# Mutating a nanobody against a DUF4911 domain-containing protein

Target, a DUF4911 domain-containing protein from Thermotogota: MSAVDRIVEFFNPVKLYFLTSGPFGENTYVVIIPKQENVAERIRVLSEEINEDISIVVLTQEEFSDFENTLERMGEKII

Starting nanobody, numbered sequentially along the chain: QVQLVESGGGLVQAGDSLRLSCAASGRTFSLRAMAWFRQAPGKEREFVAAIWLGGDPTYYADSVRGRFTISKDNAKNTVNLRMNSLKSEDTAIYYCAAKDRKFVYSLSEDDLYDYWGQGTQVTVSS

The two are predicted to dock like this:
Amino acid sequence: MSAVDRIVEFFNPVKLYFLTSGPFGENTYVVIIPKQENVAERIRVLSEEINEDISIVVLTQEEFSDFENTLERMGEKII
Amino acid sequence: QVQLVESGGGLVQAGDSLRLSCAASGRTFSLRAMAWFRQAPGKEREFVAAIWLGGDPTYYADSVRGRFTISKDNAKNTVNLRMNSLKSEDTAIYYCAAKDRKFVYSLSEDDLYDYWGQGTQVTVSS
């Protein structure tokens, strides 16, 4: 099961970006969710299941508005 | 281990500016992000501002956006919060927090920060 499959399963994101390199570091998934609900617990569980050296940044849709132009310009939109 | 020490708090008048600093020491190479939170008496701790330490993007709570600026000084392992146009509502203990996990981060979620300072008091009189 890929990292993308795991992220989708855990967060059911509204949007998902991948940045090979960018302002959040290298090899970063940026996961957009509607609002904060149990994010810390879900991240802890997910981090134990992923063996890859990746970074995951979770943003609410409200937080996303500050980064939308950057993510659209620099990121690969997966969802 | 990382230790965080806040400084720069004090008593100021409404409309004044103040600059807080957070010095990080110890094993700081692994830090991914640093943030400021604040807690007023009788209220829950709330997010103020955060900065990613890799590419330096920043995020602000709506209540401080446009008035506060978070920045970092790489040479000194220090993150600063410049607070302009202070209001009585900004009165609180301000806490510095840092996160070192490489897999996971949410900026405004305080449960995801691994290290915390002891806080510095900011009091804004009207």

Every structure and binding effect described here is computed, not measured.

## Round 1

Problem: The binder's F103, in CDR3, rests against target E52 and pairs backbones with I56. Does F103L weaken binding?

Solution: No, it is predicted to strengthen it, and the variant becomes the parent. Leucine settles among target L46, I50 and I56, probably better company for a hydrophobic side chain than glutamate.

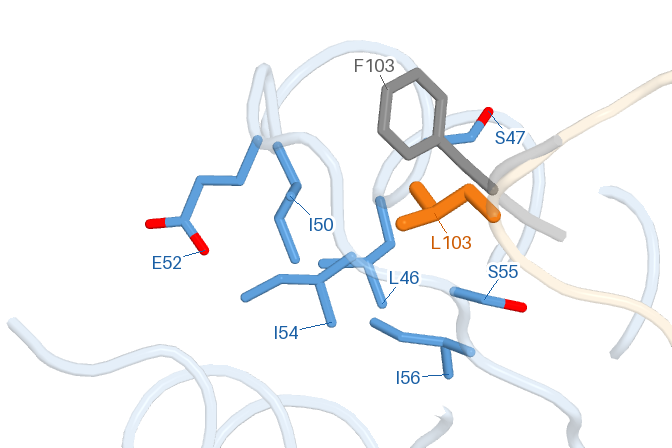
F103L, with the old side chain gray, the new one orange, and target residues including L46, I50, E52 and I56 blue. Only one of the repeated predictions is pictured each time, with dashes for its possible hydrogen bonds; the text goes by what most predictions agree on, which may be fewer bonds.

## Round 2

Problem: CDR3's R101 lies near another positive charge, target R44. Is R101E expected to keep, gain or lose binding?

Solution: It is likely to lose binding, so the parent stays. Although the charges now look complementary, the variant cannot be placed reliably, leaving the cause unclear.

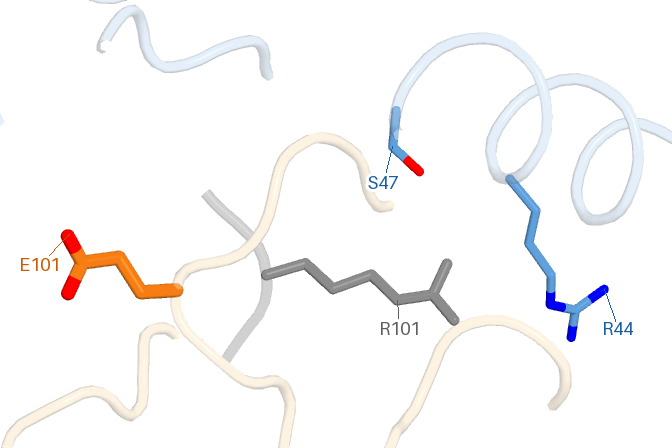
R101E laid onto the parent's pose, near target R44 and S47.

## Round 3

Problem: In CDR2, G55 makes a backbone hydrogen bond with target P23, which the binder's D56 only grazes. Would G55A/D56V disrupt binding?

Solution: Yes, predicted binding falls sharply, and both mutations are dropped. No trustworthy pose emerges. The loop may lose a favorable shape, though either mutation could be responsible.

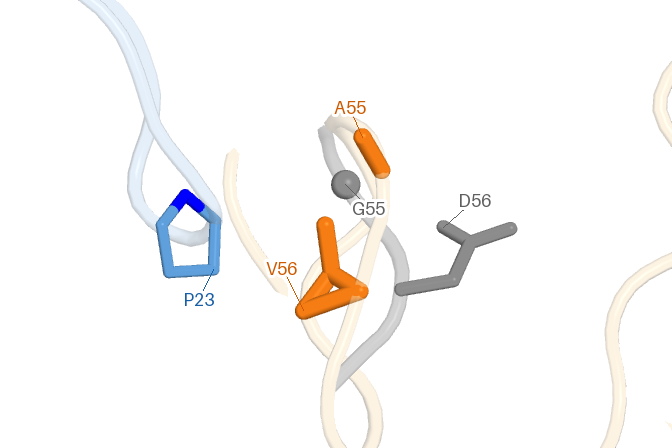
G55A/D56V beside target P23.

## Round 4

Problem: CDR2's W52 contacts target F24 and V57, while CDR3's Y105 brushes target I43 and V58. Is W52F/Y105L something I'd regret ordering?

Solution: No, it improves predicted binding and becomes the parent. F52 keeps both contacts and adds target F67, while L105 sits against target I43 and V58. Smaller hydrophobic side chains may fit more closely, but their contributions cannot be separated.

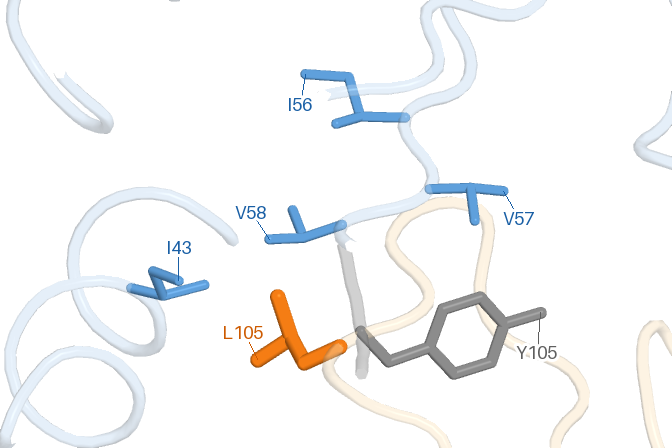
Y105L with target I43, I56, V57 and V58.

## Round 5

Problem: CDR2's P57 touches target P23, F24 and F67. CDR3's V104 touches target V57 and pairs backbones with strand residues I56 and V58. Does P57L/V104W weaken binding?

Solution: No, modelled binding is much stronger, and both mutations carry forward. L57 additionally reaches target T70. W104 nestles among target I43, L46, S47, I50, I54 and I56, hydrogen-bonding to the I54 backbone, while binder L103 now meets target F24. Filling the hollow between helix and strand plausibly helps, though neither mutation is tested alone.

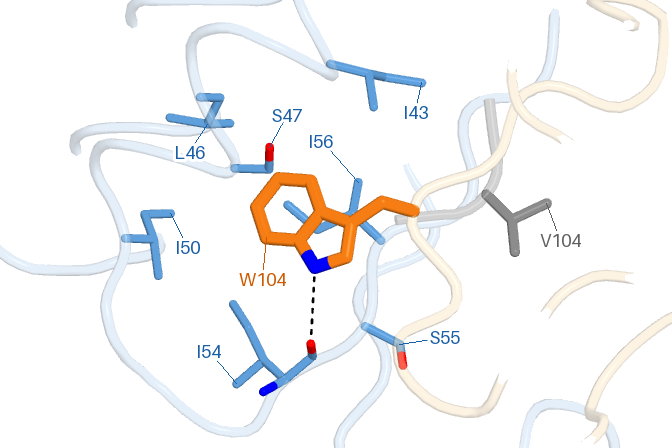
V104W among target I43, L46, S47, I50, I54 and I56.

## Round 6

Problem: CDR3's D110 has no lasting contact with the target. Should D110E keep, gain or lose binding?

Solution: It is expected to lose a great deal, so D110 stays. Glutamate also makes no stable contact, but binder G54 loses its backbone bond to target P23, and binder L103 leaves target F24. The effect appears indirect, and local contacts do not explain it.

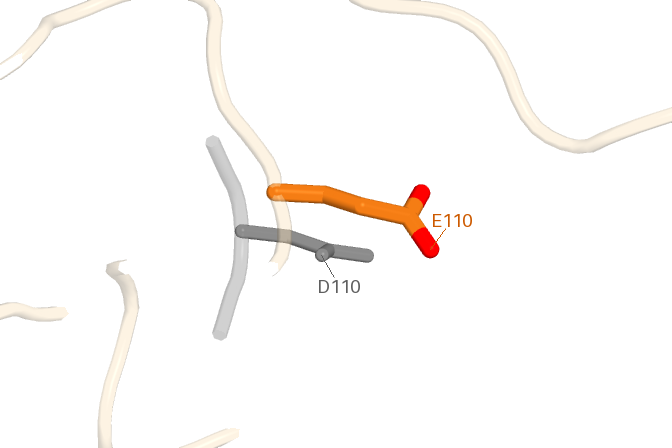
D110E, with no target residue close enough to draw.

## Round 7

Problem: CDR2's D56 does not consistently touch the target in this parent. Would D56G disrupt binding?

Solution: Yes, severely in the prediction, and the parent is kept. Glycine adds no contact, while binder G54 and L57 lose their links to target P23 and T70, respectively. Aspartate may support the loop's shape, which would also fit round 3.

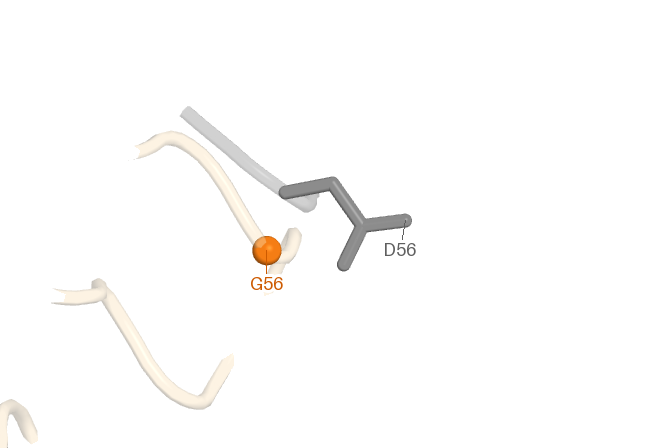
D56G, with no target residue near enough to show.

## Round 8

Problem: CDR3's L103 touches target F24 and V57, and its backbone bonds to S55 and I56. Binder S106 hydrogen-bonds to target Q36 and touches V39. Would I regret ordering L103V/S106T?

Solution: Probably, as predicted binding gets far worse, and the pair is discarded. V103 moves to target I43, S47 and I56, while T106 pairs backbones with target V58 and meets L59, T60 and E63. This suggests that CDR3 slips along the target strand, driven by either mutation or both.

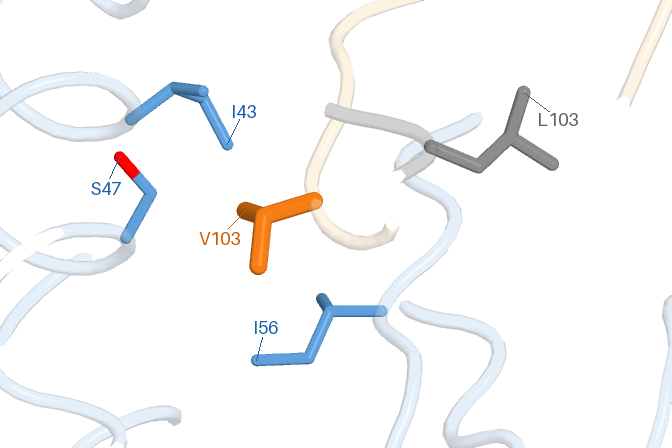
L103V near target I43, S47 and I56, with the parent laid onto the new pose.

## Round 9

Problem: CDR2's Y59 lies against target E63, D66 and F67. Binder L103 contacts target F24 and V57 and bonds to the strand. Does Y59H/L103Y weaken binding?

Solution: Yes, it is predicted to, so the parent stands. H59 retains target E63 and F67 and hydrogen-bonds to D66, but Y103 merely skims target I56. A ring may fit poorly at 103, echoing round 1, although histidine could share the blame.

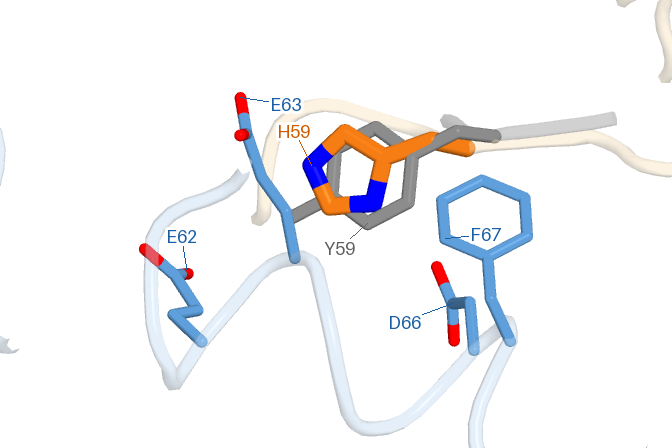
Y59H with target E62, E63, D66 and F67.

## Round 10

Problem: CDR2's F52 and L57 together cover target P23, F24, V57, F67 and T70. Is F52V/L57R likely to keep, gain or lose binding?

Solution: A large loss is predicted, and neither mutation is kept. There is no dependable pose, but removing a ring and adding a charge probably suits this largely hydrophobic patch poorly.

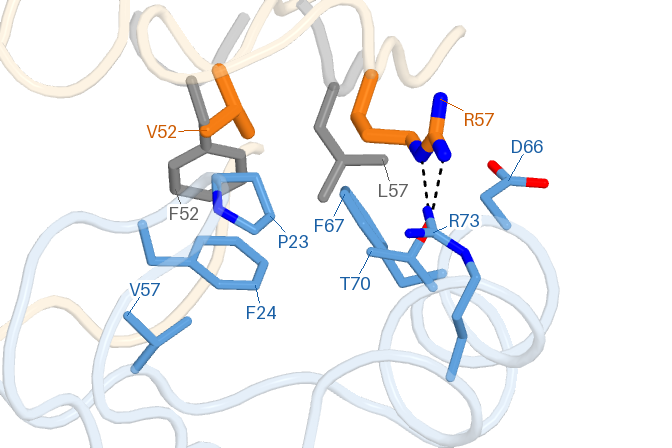
F52V/L57R with target residues including P23, F24, V57, F67 and T70.

## Round 11

Problem: CDR3's D111 forms a salt bridge with target R44, and binder L112 leans on A40 and I43 of the same target helix. Would D111G/L112E disrupt binding?

Solution: Yes, computed binding drops steeply, and the parent remains. Neither new residue holds on to the target. Losing both the charge pair and the hydrophobic contact probably loosens CDR3 from the helix.

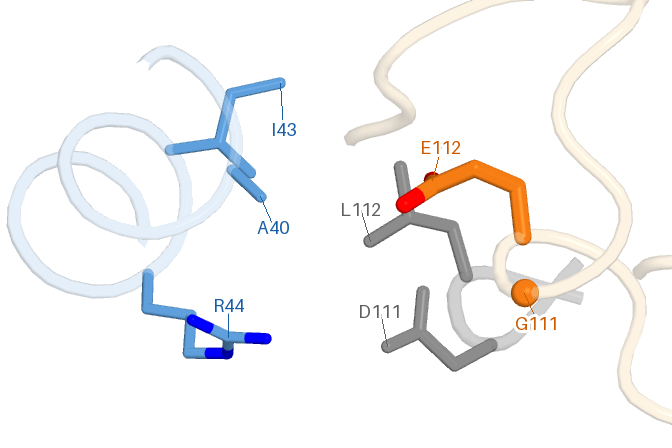
D111G/L112E beside target A40, I43 and R44.

## Round 12

Problem: Binder F52 and L57 both touch the target's aromatic F24 and F67. Is F52E/L57K an order I'd regret?

Solution: Probably, since modelled binding is far worse, and the variant is set aside. Its placement is uncertain, but as in round 10, burying charge against these rings is likely to be costly.

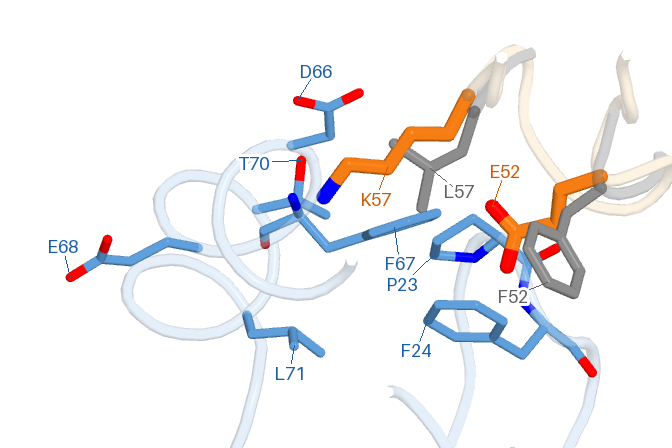
F52E/L57K laid onto the parent's pose, near target P23, F24, F67 and T70.

## Round 13

Problem: CDR3's L105 pairs backbones with target I56 and V58. Does L105V weaken binding?

Solution: Yes, greatly according to the prediction, so leucine stays. Valine touches target V39, I43 and V58, but binder F52 loses target V57, and binder G54 loses its bond to target P23. The shorter side chain may shift how the whole nanobody sits.

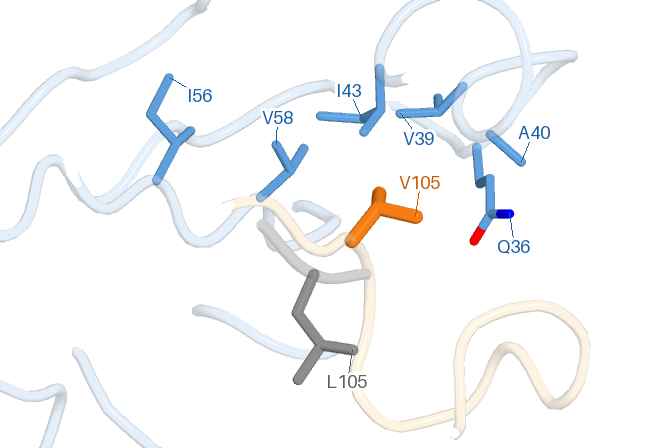
L105V among target V39, I43, I56 and V58.

## Round 14

Problem: Binder Y59 rests on the target helix at E63, D66 and F67. Should I expect Y59D to keep, gain or lose binding?

Solution: Expect a heavy loss, which leaves the parent unchanged. No convincing pose is found. Aspartate presumably gives up the ring's packing and is repelled by the two acidic target residues.

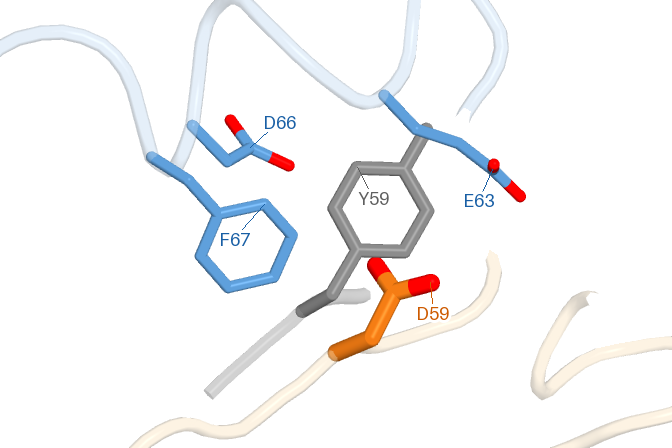
Y59D beside target E63, D66 and F67.

## Round 15

Problem: Binder Y59 contacts target E63, D66 and F67, while CDR3's E109 hydrogen-bonds to target Q36 and lies against it and A40. Would Y59W/E109D disrupt binding?

Solution: Yes, predicted binding suffers badly, and both mutations are dropped. W59 touches target L59 and F67, while D109 keeps only the hydrogen bond. Binder F52 also loses target F67. The larger ring may crowd CDR2, though the shorter acid could matter too.

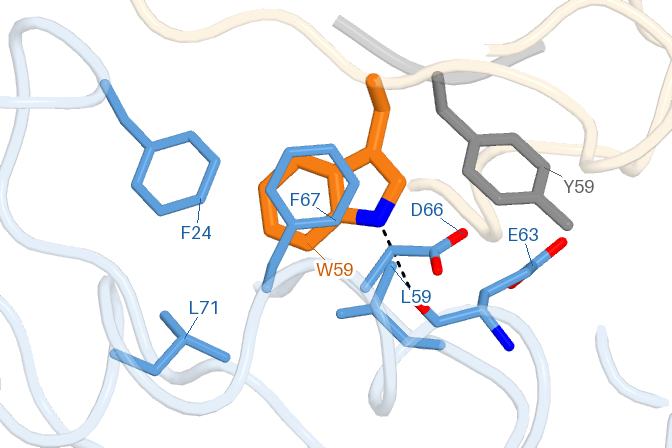
Y59W with target residues including L59, E63, D66 and F67.

## Round 16

Problem: CDR1's R32 makes only glancing contact with target F24 and G25. Would I regret ordering R32G?

Solution: No, predicted binding improves, and the mutation is kept. Glycine has no persistent contact, and binder L57 loses target T70, so the contacts do not explain the gain.

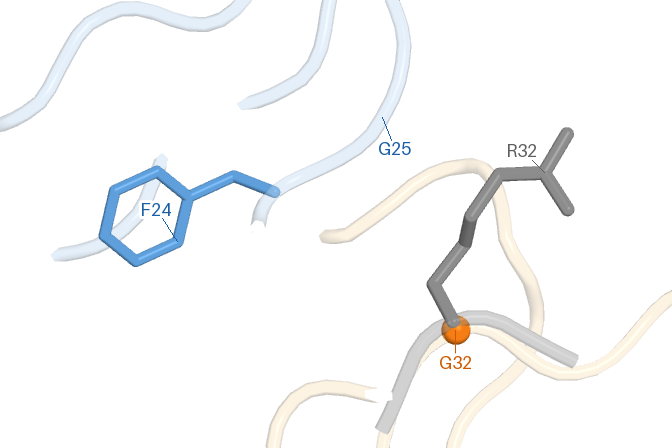
R32G near target F24 and G25.

## What the target wants

The best design carries R32G/W52F/P57L/F103L/V104W/Y105L. It has a confidently modelled interface and is predicted to bind far better than the start.

Final sequence: QVQLVESGGGLVQAGDSLRLSCAASGRTFSLGAMAWFRQAPGKEREFVAAIFLGGDLTYYADSVRGRFTISKDNAKNTVNLRMNSLKSEDTAIYYCAAKDRKLWLSLSEDDLYDYWGQGTQVTVSS

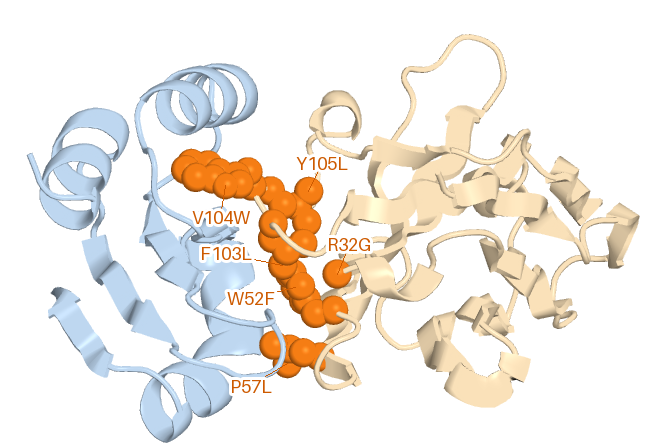
The final complex, with the target pale blue, the binder pale orange and the side chains that differ from the start as orange spheres.

In CDR3, the predictions favor leucines at 103 and 105, whose backbones pair with the target strand at I56 and V58, flanking a tryptophan at 104 that fills the hollow between strand and helix. Along that helix, they favor keeping the binder's small polar S106 and S108 by target Q36, acidic D111 by target R44, and hydrophobic L112 on target A40 and I43.

In CDR2, they favor hydrophobic F52 and L57 over target F24 and F67, tyrosine at 59 against the target's acidic helix, and the backbone bond from G54 to target P23. Framework R65 adds a salt bridge to target D66, while binder position 32 needs no side chain.

The predictions disfavor variants with charges at binder positions 52, 57, 59 or 112, valine at 103 or 105, or glutamate at 101. They also favor leaving binder D56 and D110 alone: even residues without a stable target contact can be costly to change.